# A nanobody against a Francisella lysozyme family protein

Our binder covers a helical face of its target, where nonpolar and charged side chains mingle, along with a neighbouring strand. That target is a 25-like lysozyme family protein from Francisella philomiragia, and the binder is a 112-residue nanobody.

Here is the target: MAYDRETGKQINDYIANIKQQITEILQTPKTTRLKNRKYGCELYKLIDKPINEQLKREVVRIVYEAIVEQLSQVKVLQVLVEVEFGKLVIHIEFEVNNQIDNTDVAIGNIYG

And here is the starting nanobody: EVQLVESGGGLVQAGGSLRLSCVASGITSDLDYMAWYRQPPGNERDWVATIVLDYTFYADSVKGRFTVSRDNAKNTLYLQMNSLEPEDTATYYCWDLLRGIWGQGTLVTVSS

A model of the two together, with the target as the first chain:
């Protein structure tokens, strides 16, 4: 017999795991030697580029593609980008298992 | 300078079909990163469908009945809505995922 409190804990642990996977994908430099392997992303290449709206759109594109390709269970609803002190702060709103949640990922301090 | 204009809404009987269009002006190659939302009367905007490159995603409530597609030659995003139900009554909006801009909306009313 299932317990409601156990179901709630299992859902929260699952969401926390999804947030961790998103963070790891976005903070991991992609290795290009394996053309059919796509773990990670190329956000690290943008850290030293000029800050403008084109950069922000490119960040959003990279984030959507990385998540779509690597976390098919996650439906990304919104991505917002802020740039502070030489790092990108990426806010991601997503849906998984009919639950909406969000997470922030900082890129830049991780490669320093 | 990018503007999104939705059309194709109207009154339809339950079980019917409509095709919504979202025409992008200001020329963009980014119709590959678009979504549809809807706002039922008196309620918040709800996510309906997303298209990112060749990937499509649907809210569970519309899966199997709605299809998102695009025609880049016409700068137009489509939402084909089949087997419409009164609960589909809403103002439908297209959303540019990269720029974070909304269209003006088109009203769909499904009568029983």
């Amino acid at each position: 017999m299932a317990y409601d409190r156990e179901t709630g804990k299992q859902i929260n642990d699952y969401i926390a795991n999804i947030k961790q996977q998103i963070t790891e994908i976005l903070q991991t430099p992609k290795t290009t030697r394996l053309k059919n392997r796509k773990y990670g992303c190329e956000l690290y290449k943008l850290i030293d580029k000029p800050i403008n709206e084109q950069l922000k759109r490119e960040v959003v594109r990279i984030v959507y593609e990385a998540i779509v390709e690597q976390l098919s269970q996650v439906k990304v609803l919104q991505v917002l980008v802020e740039v502070e002190f030489g790092k990108l702060v990426i806010h991601i709103e997503f849906e998984v298992n009919n639950q909406i949640d969000n997470t922030d990922v900082a890129i830049g301090n991780i490669y320093g | 300078e990018v503007q999104l204009v939705e059309s194709g809404g109207g009154l339809v009987q339950a079980g019917g079909s409509l095709r919504l269009s979202c025409v992008a002006s200001g020329i963009t190659s980014d119709l590959d990163y678009m979504a549809w939302y809807r706002q039922p009367p008196g309620n918040e905007r709800d996510w309906v469908a997303t298209i990112v490159l060749d990937y499509t995603f649907y809210a569970d409530s519309v899966k199997g009945r709605f299809t998102v597609s695009r025609d880049n030659a016409k700068n137009t995003l489509y939402l084909q809505m089949n087997s419409l139900e009164p609960e589909d009554t809403a103002t439908y909006y297209c959303w540019d995922l990269l720029r974070g801009i909304w269209g003006q909306g088109t009203l769909v009313t499904v009568s029983s």

We number sequentially along each chain, without an antibody numbering scheme. The target's helical face runs from Arg57 to Glu69, and the strand carries Lys75, Leu77 and Gln78. Every structure and every effect on binding comes from computation, not experiment.

All mutations are in the nanobody. Each variant is built from, and compared with, the best design so far, which we call the incumbent.

## 1. Position 55

Against the incumbent, p.Tyr55Phe likely loses on predicted binding. Tyr55, in CDR2, rests against the target's Val68 and Glu69. Phenylalanine keeps the ring but drops the hydroxyl, and the complex can no longer be modelled reliably. Perhaps a polar tip suits this partly charged patch, although the tyrosine shows no hydrogen bond.

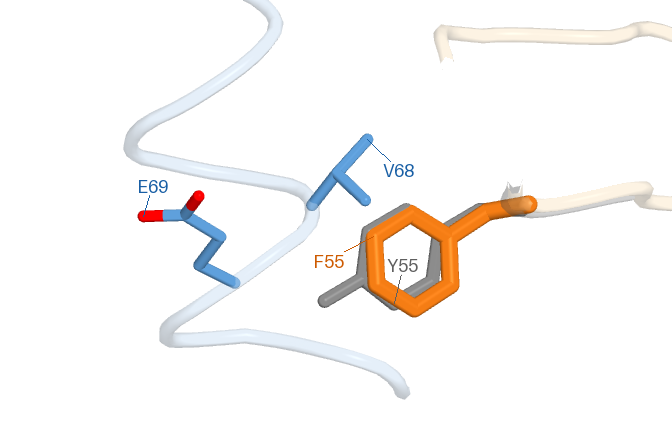
Here p.Tyr55Phe is overlaid on the incumbent's pose near Val68 and Glu69, with the old side chain gray, the new one orange and target residues blue. Each close-up shows one of several predicted models, with close polar atoms joined by dashes; the text follows the consensus of the predictions, so the two can differ.

## 2. Position 52

We change the binder by p.Val52Ile, and predicted binding suffers. Val52, also in CDR2, sits against the target's Tyr64 and Val68. Isoleucine adds just one carbon, yet the binder's placement becomes uncertain. The contacts do not explain why.

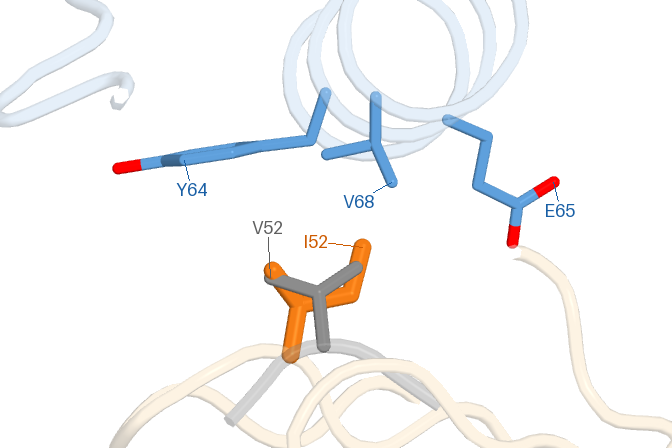
We see p.Val52Ile beside the target's Tyr64, Glu65 and Val68.

## 3. Positions 30, 33 and 58

Our annotation for p.Asp30Gly + p.Tyr33Asp + p.Tyr58Leu reads: predicted to be a worse binder. In CDR1, Asp30 only grazes the target's Arg61, while Tyr33 lies against Arg61 and Glu65 and hydrogen-bonds to the latter. Tyr58, in CDR2, bonds to the target's Lys75 through backbone. No dependable complex emerges, and we cannot divide the blame.

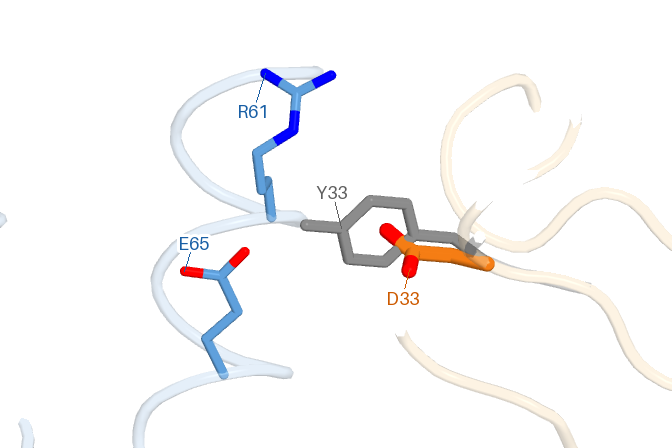
The p.Tyr33Asp mutation is overlaid near the target's Arg61 and Glu65.

## 4. Position 98

Now it is p.Leu98Gln under evaluation, and the result is a looser predicted binder than the incumbent. Leu98, in CDR3, nestles against the target's Val60 and Arg61. With glutamine, the binding arrangement is unclear. A polar amide may be a poor partner for valine and for arginine's hydrocarbon stem.

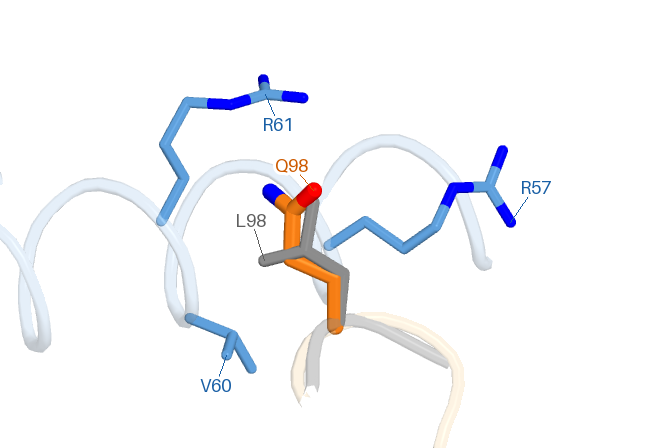
This overlay shows p.Leu98Gln with the target's Arg57, Val60 and Arg61.

## 5. Positions 52, 58 and 95

The complex with p.Val52Tyr + p.Tyr58Gln + p.Trp95Met is predicted to hold less tightly than the incumbent's. Trp95, in CDR3, only brushes the target's Leu77 and Gln78. The model gives no trustworthy placement. A large ring at 52 might crowd the target's Tyr64 and Val68, but that mutation is not isolated.

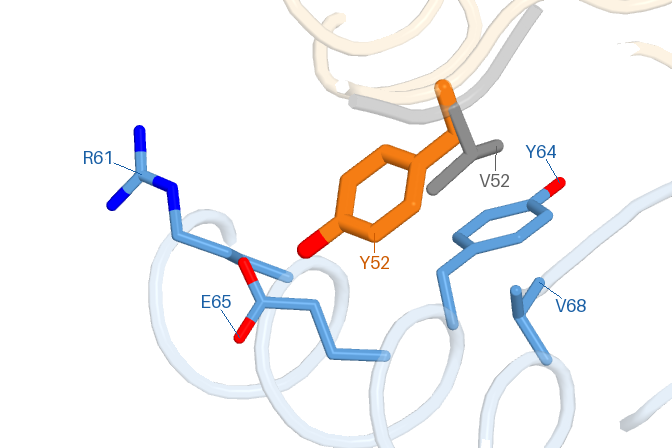
Here p.Val52Tyr is overlaid among the target's Arg61, Tyr64, Glu65 and Val68.

## 6. Position 33

Through p.Tyr33Asp alone we modify the binder, and its predicted affinity falls. This mutation from variant 3 is thus enough by itself to unsettle the modelled complex. Aspartate removes the ring lying against the target's Arg61 and replaces a hydrogen-bond donor with a negative charge, which Glu65 would probably repel.

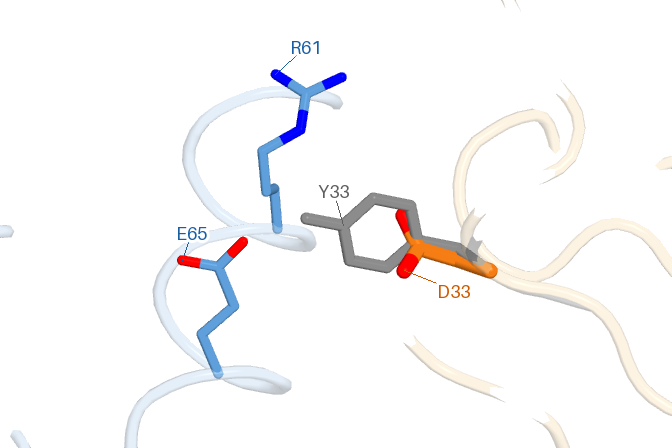
We see p.Tyr33Asp overlaid beside the target's Arg61 and Glu65.

## 7. Position 33

Set against the incumbent, p.Tyr33Trp likely loses on computed binding. Tryptophan is aromatic and can donate a hydrogen bond, but it is wider and its donor sits elsewhere. The complex is left unresolved, suggesting that the target's Arg61 and Glu65 favor tyrosine's particular geometry.

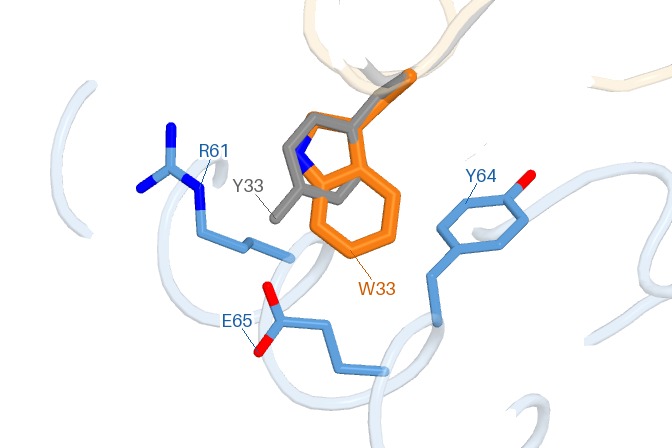
The overlay places p.Tyr33Trp near the target's Arg61, Tyr64 and Glu65.

## 8. Position 98

The binder takes p.Leu98Ile, and what follows is impaired binding in the model. Isoleucine matches leucine in size and greasiness but branches closer to the backbone. We get no credible docking, so shape may matter as much as hydrophobicity against the target's Val60 and Arg61.

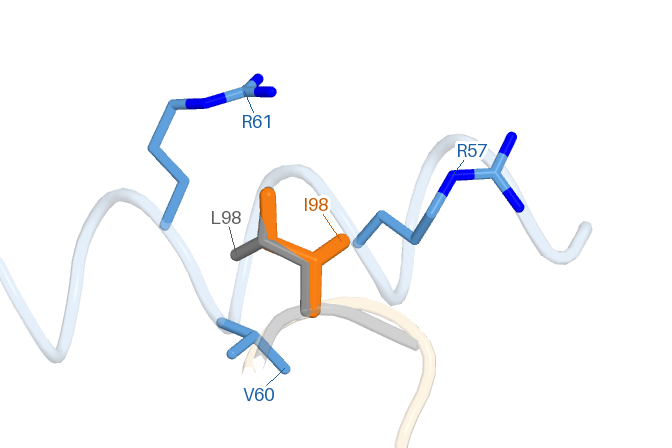
Here p.Leu98Ile is overlaid by the target's Arg57, Val60 and Arg61.

## 9. Positions 33, 53 and 55

The note on p.Tyr33Leu + p.Leu53His + p.Tyr55Phe is: expected to be a weaker binder. Leu53, in CDR2, touches the target's Glu65, so two of that glutamate's neighbours change, and leucine at 33 cannot supply the hydrogen bond. The fit is indeterminate, but phenylalanine at 55 already loses alone, so we learn little about the others.

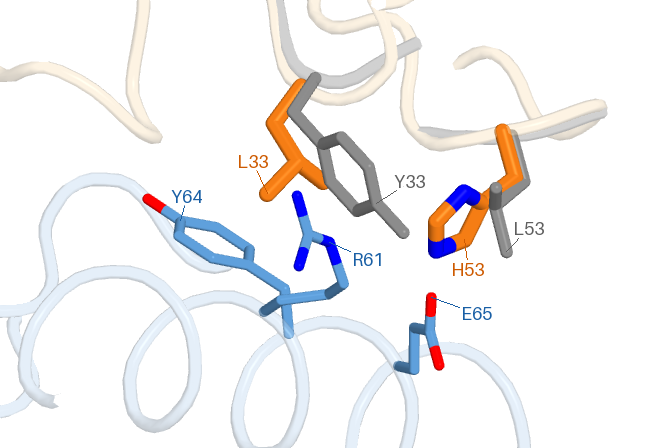
We see p.Tyr33Leu + p.Leu53His overlaid near the target's Arg61, Tyr64 and Glu65.

## 10. Positions 33, 53 and 55

Next we evaluate p.Tyr33Arg + p.Leu53Ser + p.Tyr55Phe, and expect a looser binder than the incumbent. Arginine could pair with the target's Glu65, but would also face the like charge of Arg61. Serine offers less packing surface than leucine. No convincing complex forms in the model, and phenylalanine at 55 again clouds the cause.

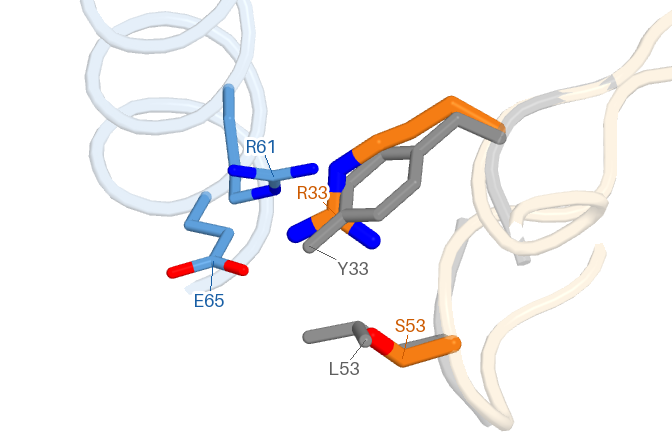
This overlay shows p.Tyr33Arg + p.Leu53Ser with the target's Arg61 and Glu65.

## 11. Positions 52, 58 and 98

With p.Val52Ile + p.Tyr58Phe + p.Leu98Ile, the complex is computed to be less tight than the incumbent's. These conservative swaps involve contacts with the target's Tyr64 and Val68, Lys75, and Val60 and Arg61, respectively, and leave the placement in doubt. Both isoleucines already lose singly, so we cannot judge position 58.

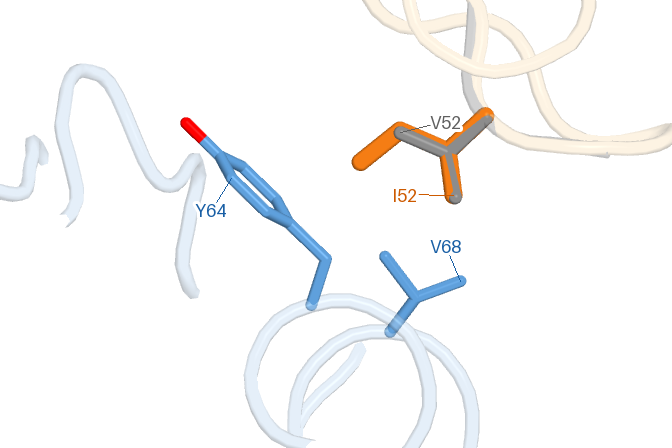
Here p.Val52Ile is overlaid against the target's Tyr64 and Val68.

## 12. Position 98

When p.Leu98Phe modifies the binder, expected affinity drops. A rigid ring replaces the leucine on the target's Val60 and Arg61, and the model settles on no firm arrangement. Polar, differently branched and aromatic replacements all lose here, which suggests a close fit to leucine's shape.

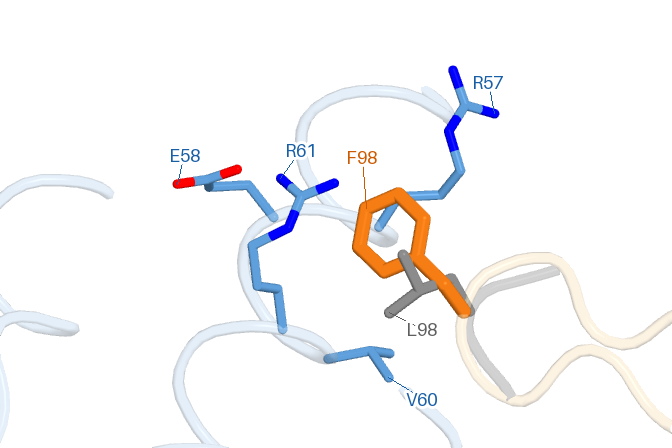
The p.Leu98Phe overlay includes the target's Arg57, Glu58, Val60 and Arg61.

## 13. Positions 33, 55 and 99

Compared with the incumbent, p.Tyr33Glu + p.Tyr55Met + p.Arg99Ser is predicted to bind worse. Arg99, in CDR3, touches the target's Arg57, putting two positive charges together. Serine removes that pairing, but both tyrosines go too, and glutamate at 33 would face the target's Glu65. Without a reliable structure, we cannot separate these effects.

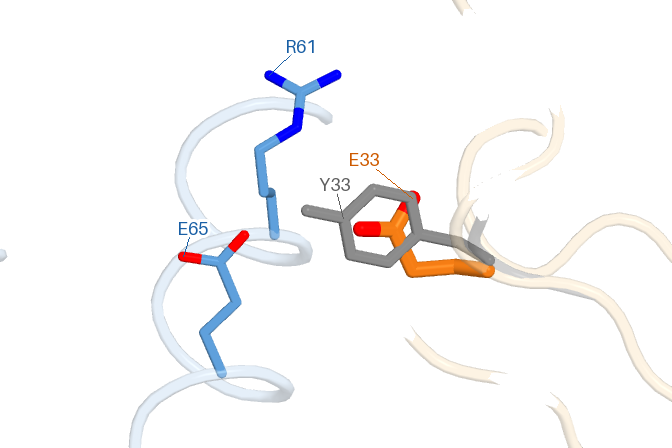
We see p.Tyr33Glu overlaid near the target's Arg61 and Glu65.

## 14. Position 58

We change the binder by p.Tyr58Phe alone, and predicted binding is enhanced. The backbone hydrogen bond to the target's Lys75 survives, as we might expect of a bond that needs no hydroxyl. No new contact accounts for the gain. Phe58 is carried forward in the new incumbent.

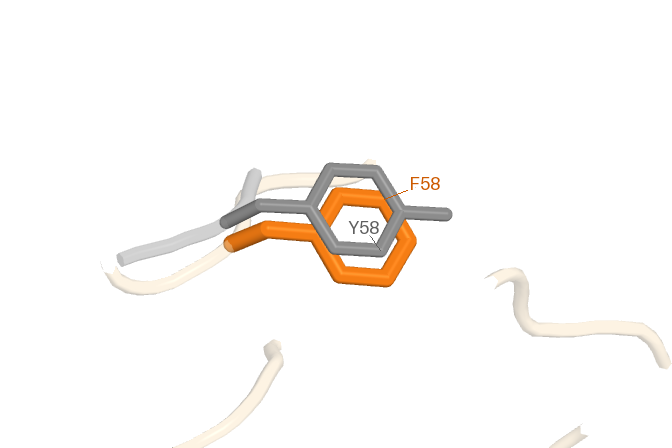
Here is p.Tyr58Phe, with no target residue near enough to draw.

## 15. Positions 33, 53 and 55

For p.Tyr33Asn + p.Leu53Arg + p.Tyr55Val, the annotation reads: predicted to be a far worse binder. Two rings covering the target's Arg61, Glu65, Val68 and Glu69 give way to short side chains, and the docking becomes unreliable. Any attraction between arginine at 53 and the target's Glu65 seems insufficient to compensate.

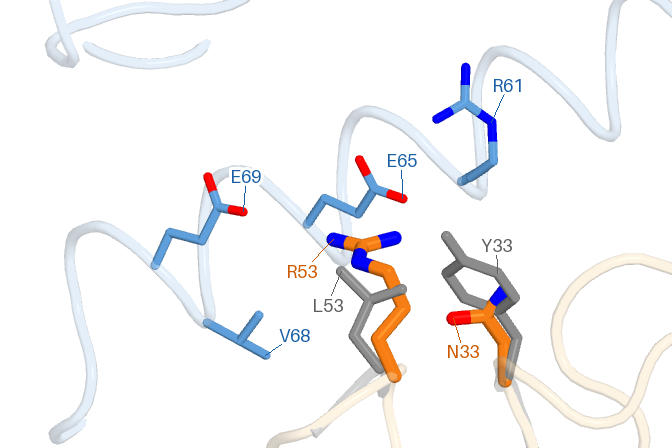
This overlay shows p.Tyr33Asn + p.Leu53Arg with the target's Arg61, Glu65, Val68 and Glu69.

## 16. Position 100

It is p.Gly100Asp that we evaluate now, and it gives a tighter predicted binder than the incumbent. Neither residue at this CDR3 position holds a lasting contact with the target, so contacts offer no explanation. Aspartate might restrain the loop or offset nearby positive charge, but that is conjecture. Asp100 joins Phe58 in the incumbent.

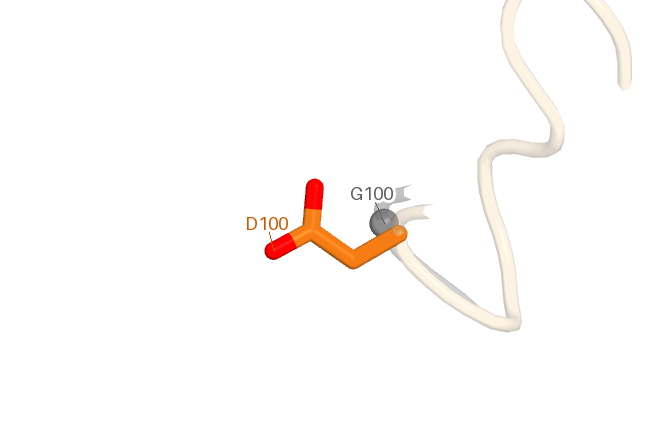
We see p.Gly100Asp, with no target residue within drawing range.

## 17. Positions 33, 55 and 99

The complex with p.Tyr33Phe + p.Tyr55Leu + p.Arg99Thr is predicted to be far weaker than the incumbent's. Threonine removes the positive charge near the target's Arg57, but phenylalanine cannot hydrogen-bond to Glu65, and leucine takes the ring away from Val68 and Glu69. The structure is uncertain, with the lost tyrosines plausible suspects.

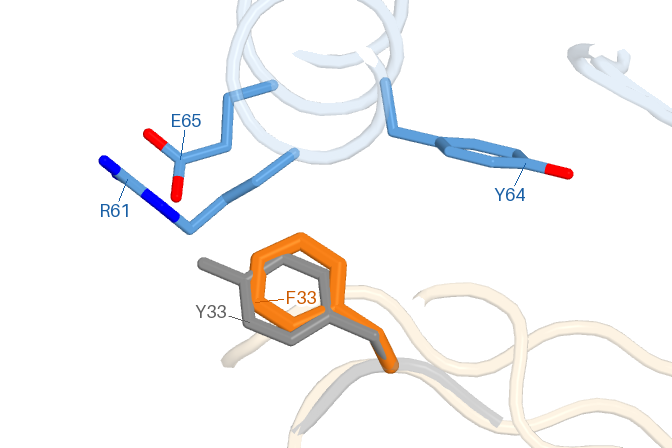
Here p.Tyr33Phe is overlaid by the target's Arg61, Tyr64 and Glu65.

## 18. Positions 33, 55 and 99

Modified through p.Tyr33Asn + p.Tyr55Trp + p.Arg99Lys, the binder falls steeply in computed affinity. Asparagine offers the target's Arg61 and Glu65 less surface, tryptophan brings extra bulk to Val68 and Glu69, and lysine keeps the charge near Arg57. Any of these could contribute, and we have no secure model to tell us which.

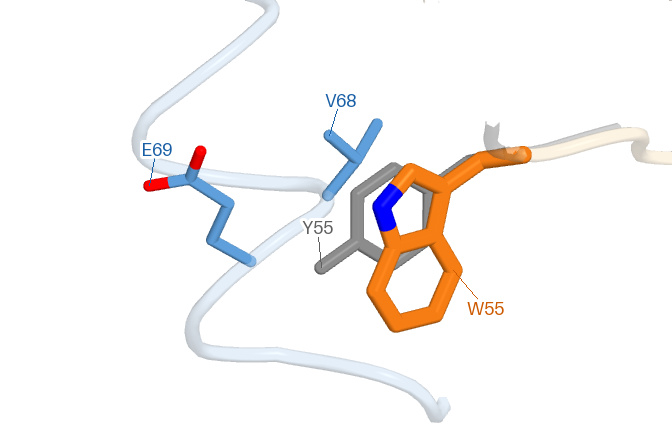
The overlay places p.Tyr55Trp beside the target's Val68 and Glu69.

## 19. Positions 52, 57 and 99

Against the incumbent, p.Val52Ile + p.Phe57Leu + p.Arg99Ser likely wins on predicted binding. Ile52 touches the target's Tyr64, Glu65 and Val68, just as valine does in the incumbent. At CDR2 position 57, phenylalanine's contact with Val68 gives way to leucine's with Lys75. Ser99 makes no stable contact, and the like-charge pairing with the target's Arg57 disappears.

Relieving that repulsion may help, but no mutation earns the credit alone. Notice that isoleucine at 52 loses in variant 2, so its effect seems to depend on context. All three are carried forward.

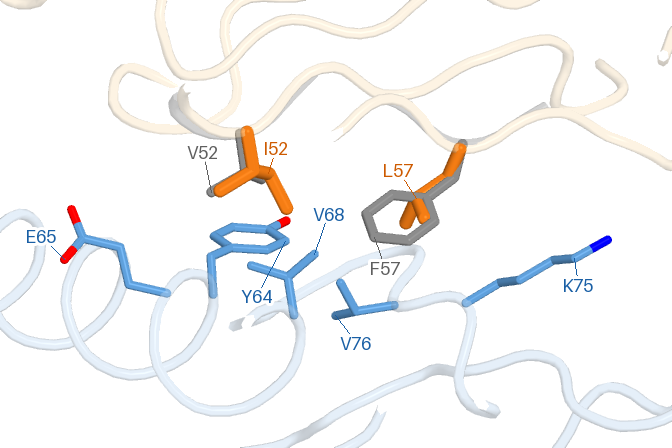
We see p.Val52Ile + p.Phe57Leu with the target's Tyr64, Glu65, Val68, Lys75 and Val76.

## What this target wants

The best design overall is variant 19, carrying p.Val52Ile + p.Phe57Leu + p.Tyr58Phe + p.Arg99Ser + p.Gly100Asp. It is predicted to bind far better than the start, with a confidently modelled interface.

Its sequence is: EVQLVESGGGLVQAGGSLRLSCVASGITSDLDYMAWYRQPPGNERDWVATIILDYTLFADSVKGRFTVSRDNAKNTLYLQMNSLEPEDTATYYCWDLLSDIWGQGTLVTVSS

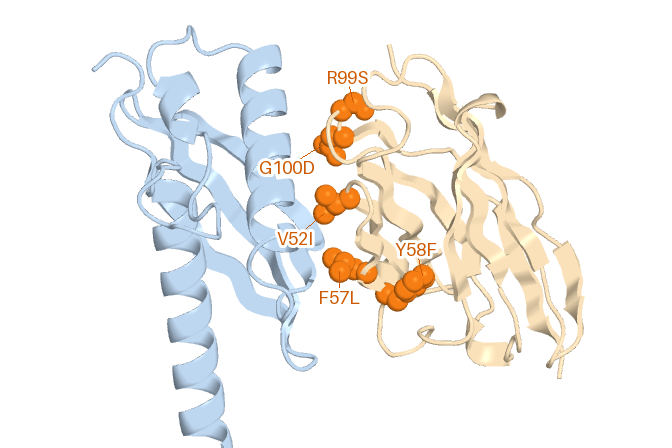
The whole final complex shows the target in pale blue, the binder in pale orange and the side chains that differ from the start as orange spheres.

On the helical face, the predictions favor binder Tyr33 against the target's Arg61 and Glu65, Tyr55 against Val68 and Glu69, and leucine specifically at 98 against Val60 and Arg61. Aliphatic side chains at binder positions 52, 53 and 97 complete the cover over the target's Tyr64, Glu65 and Val68.

Along the strand, the target's Lys75 receives packing from binder Trp47 and Leu57, a backbone hydrogen bond from Phe58 and a salt bridge from Asp60. That aspartate also hydrogen-bonds to the target's Asn98, though it lies near the like charge of Glu95. Binder Trp47 and Trp95 rest on the target's Leu77 and Gln78, respectively, and Trp47 and Asp60 remain untested by mutation.

The predictions favor phenylalanine at 58, aspartate at 100 and, as a set, Ile52, Leu57 and Ser99. More tentatively, they favor keeping positive charge away from the target's Arg57. Above all, they argue against replacing the binder's Tyr33, Tyr55 or Leu98, even with a close chemical relative.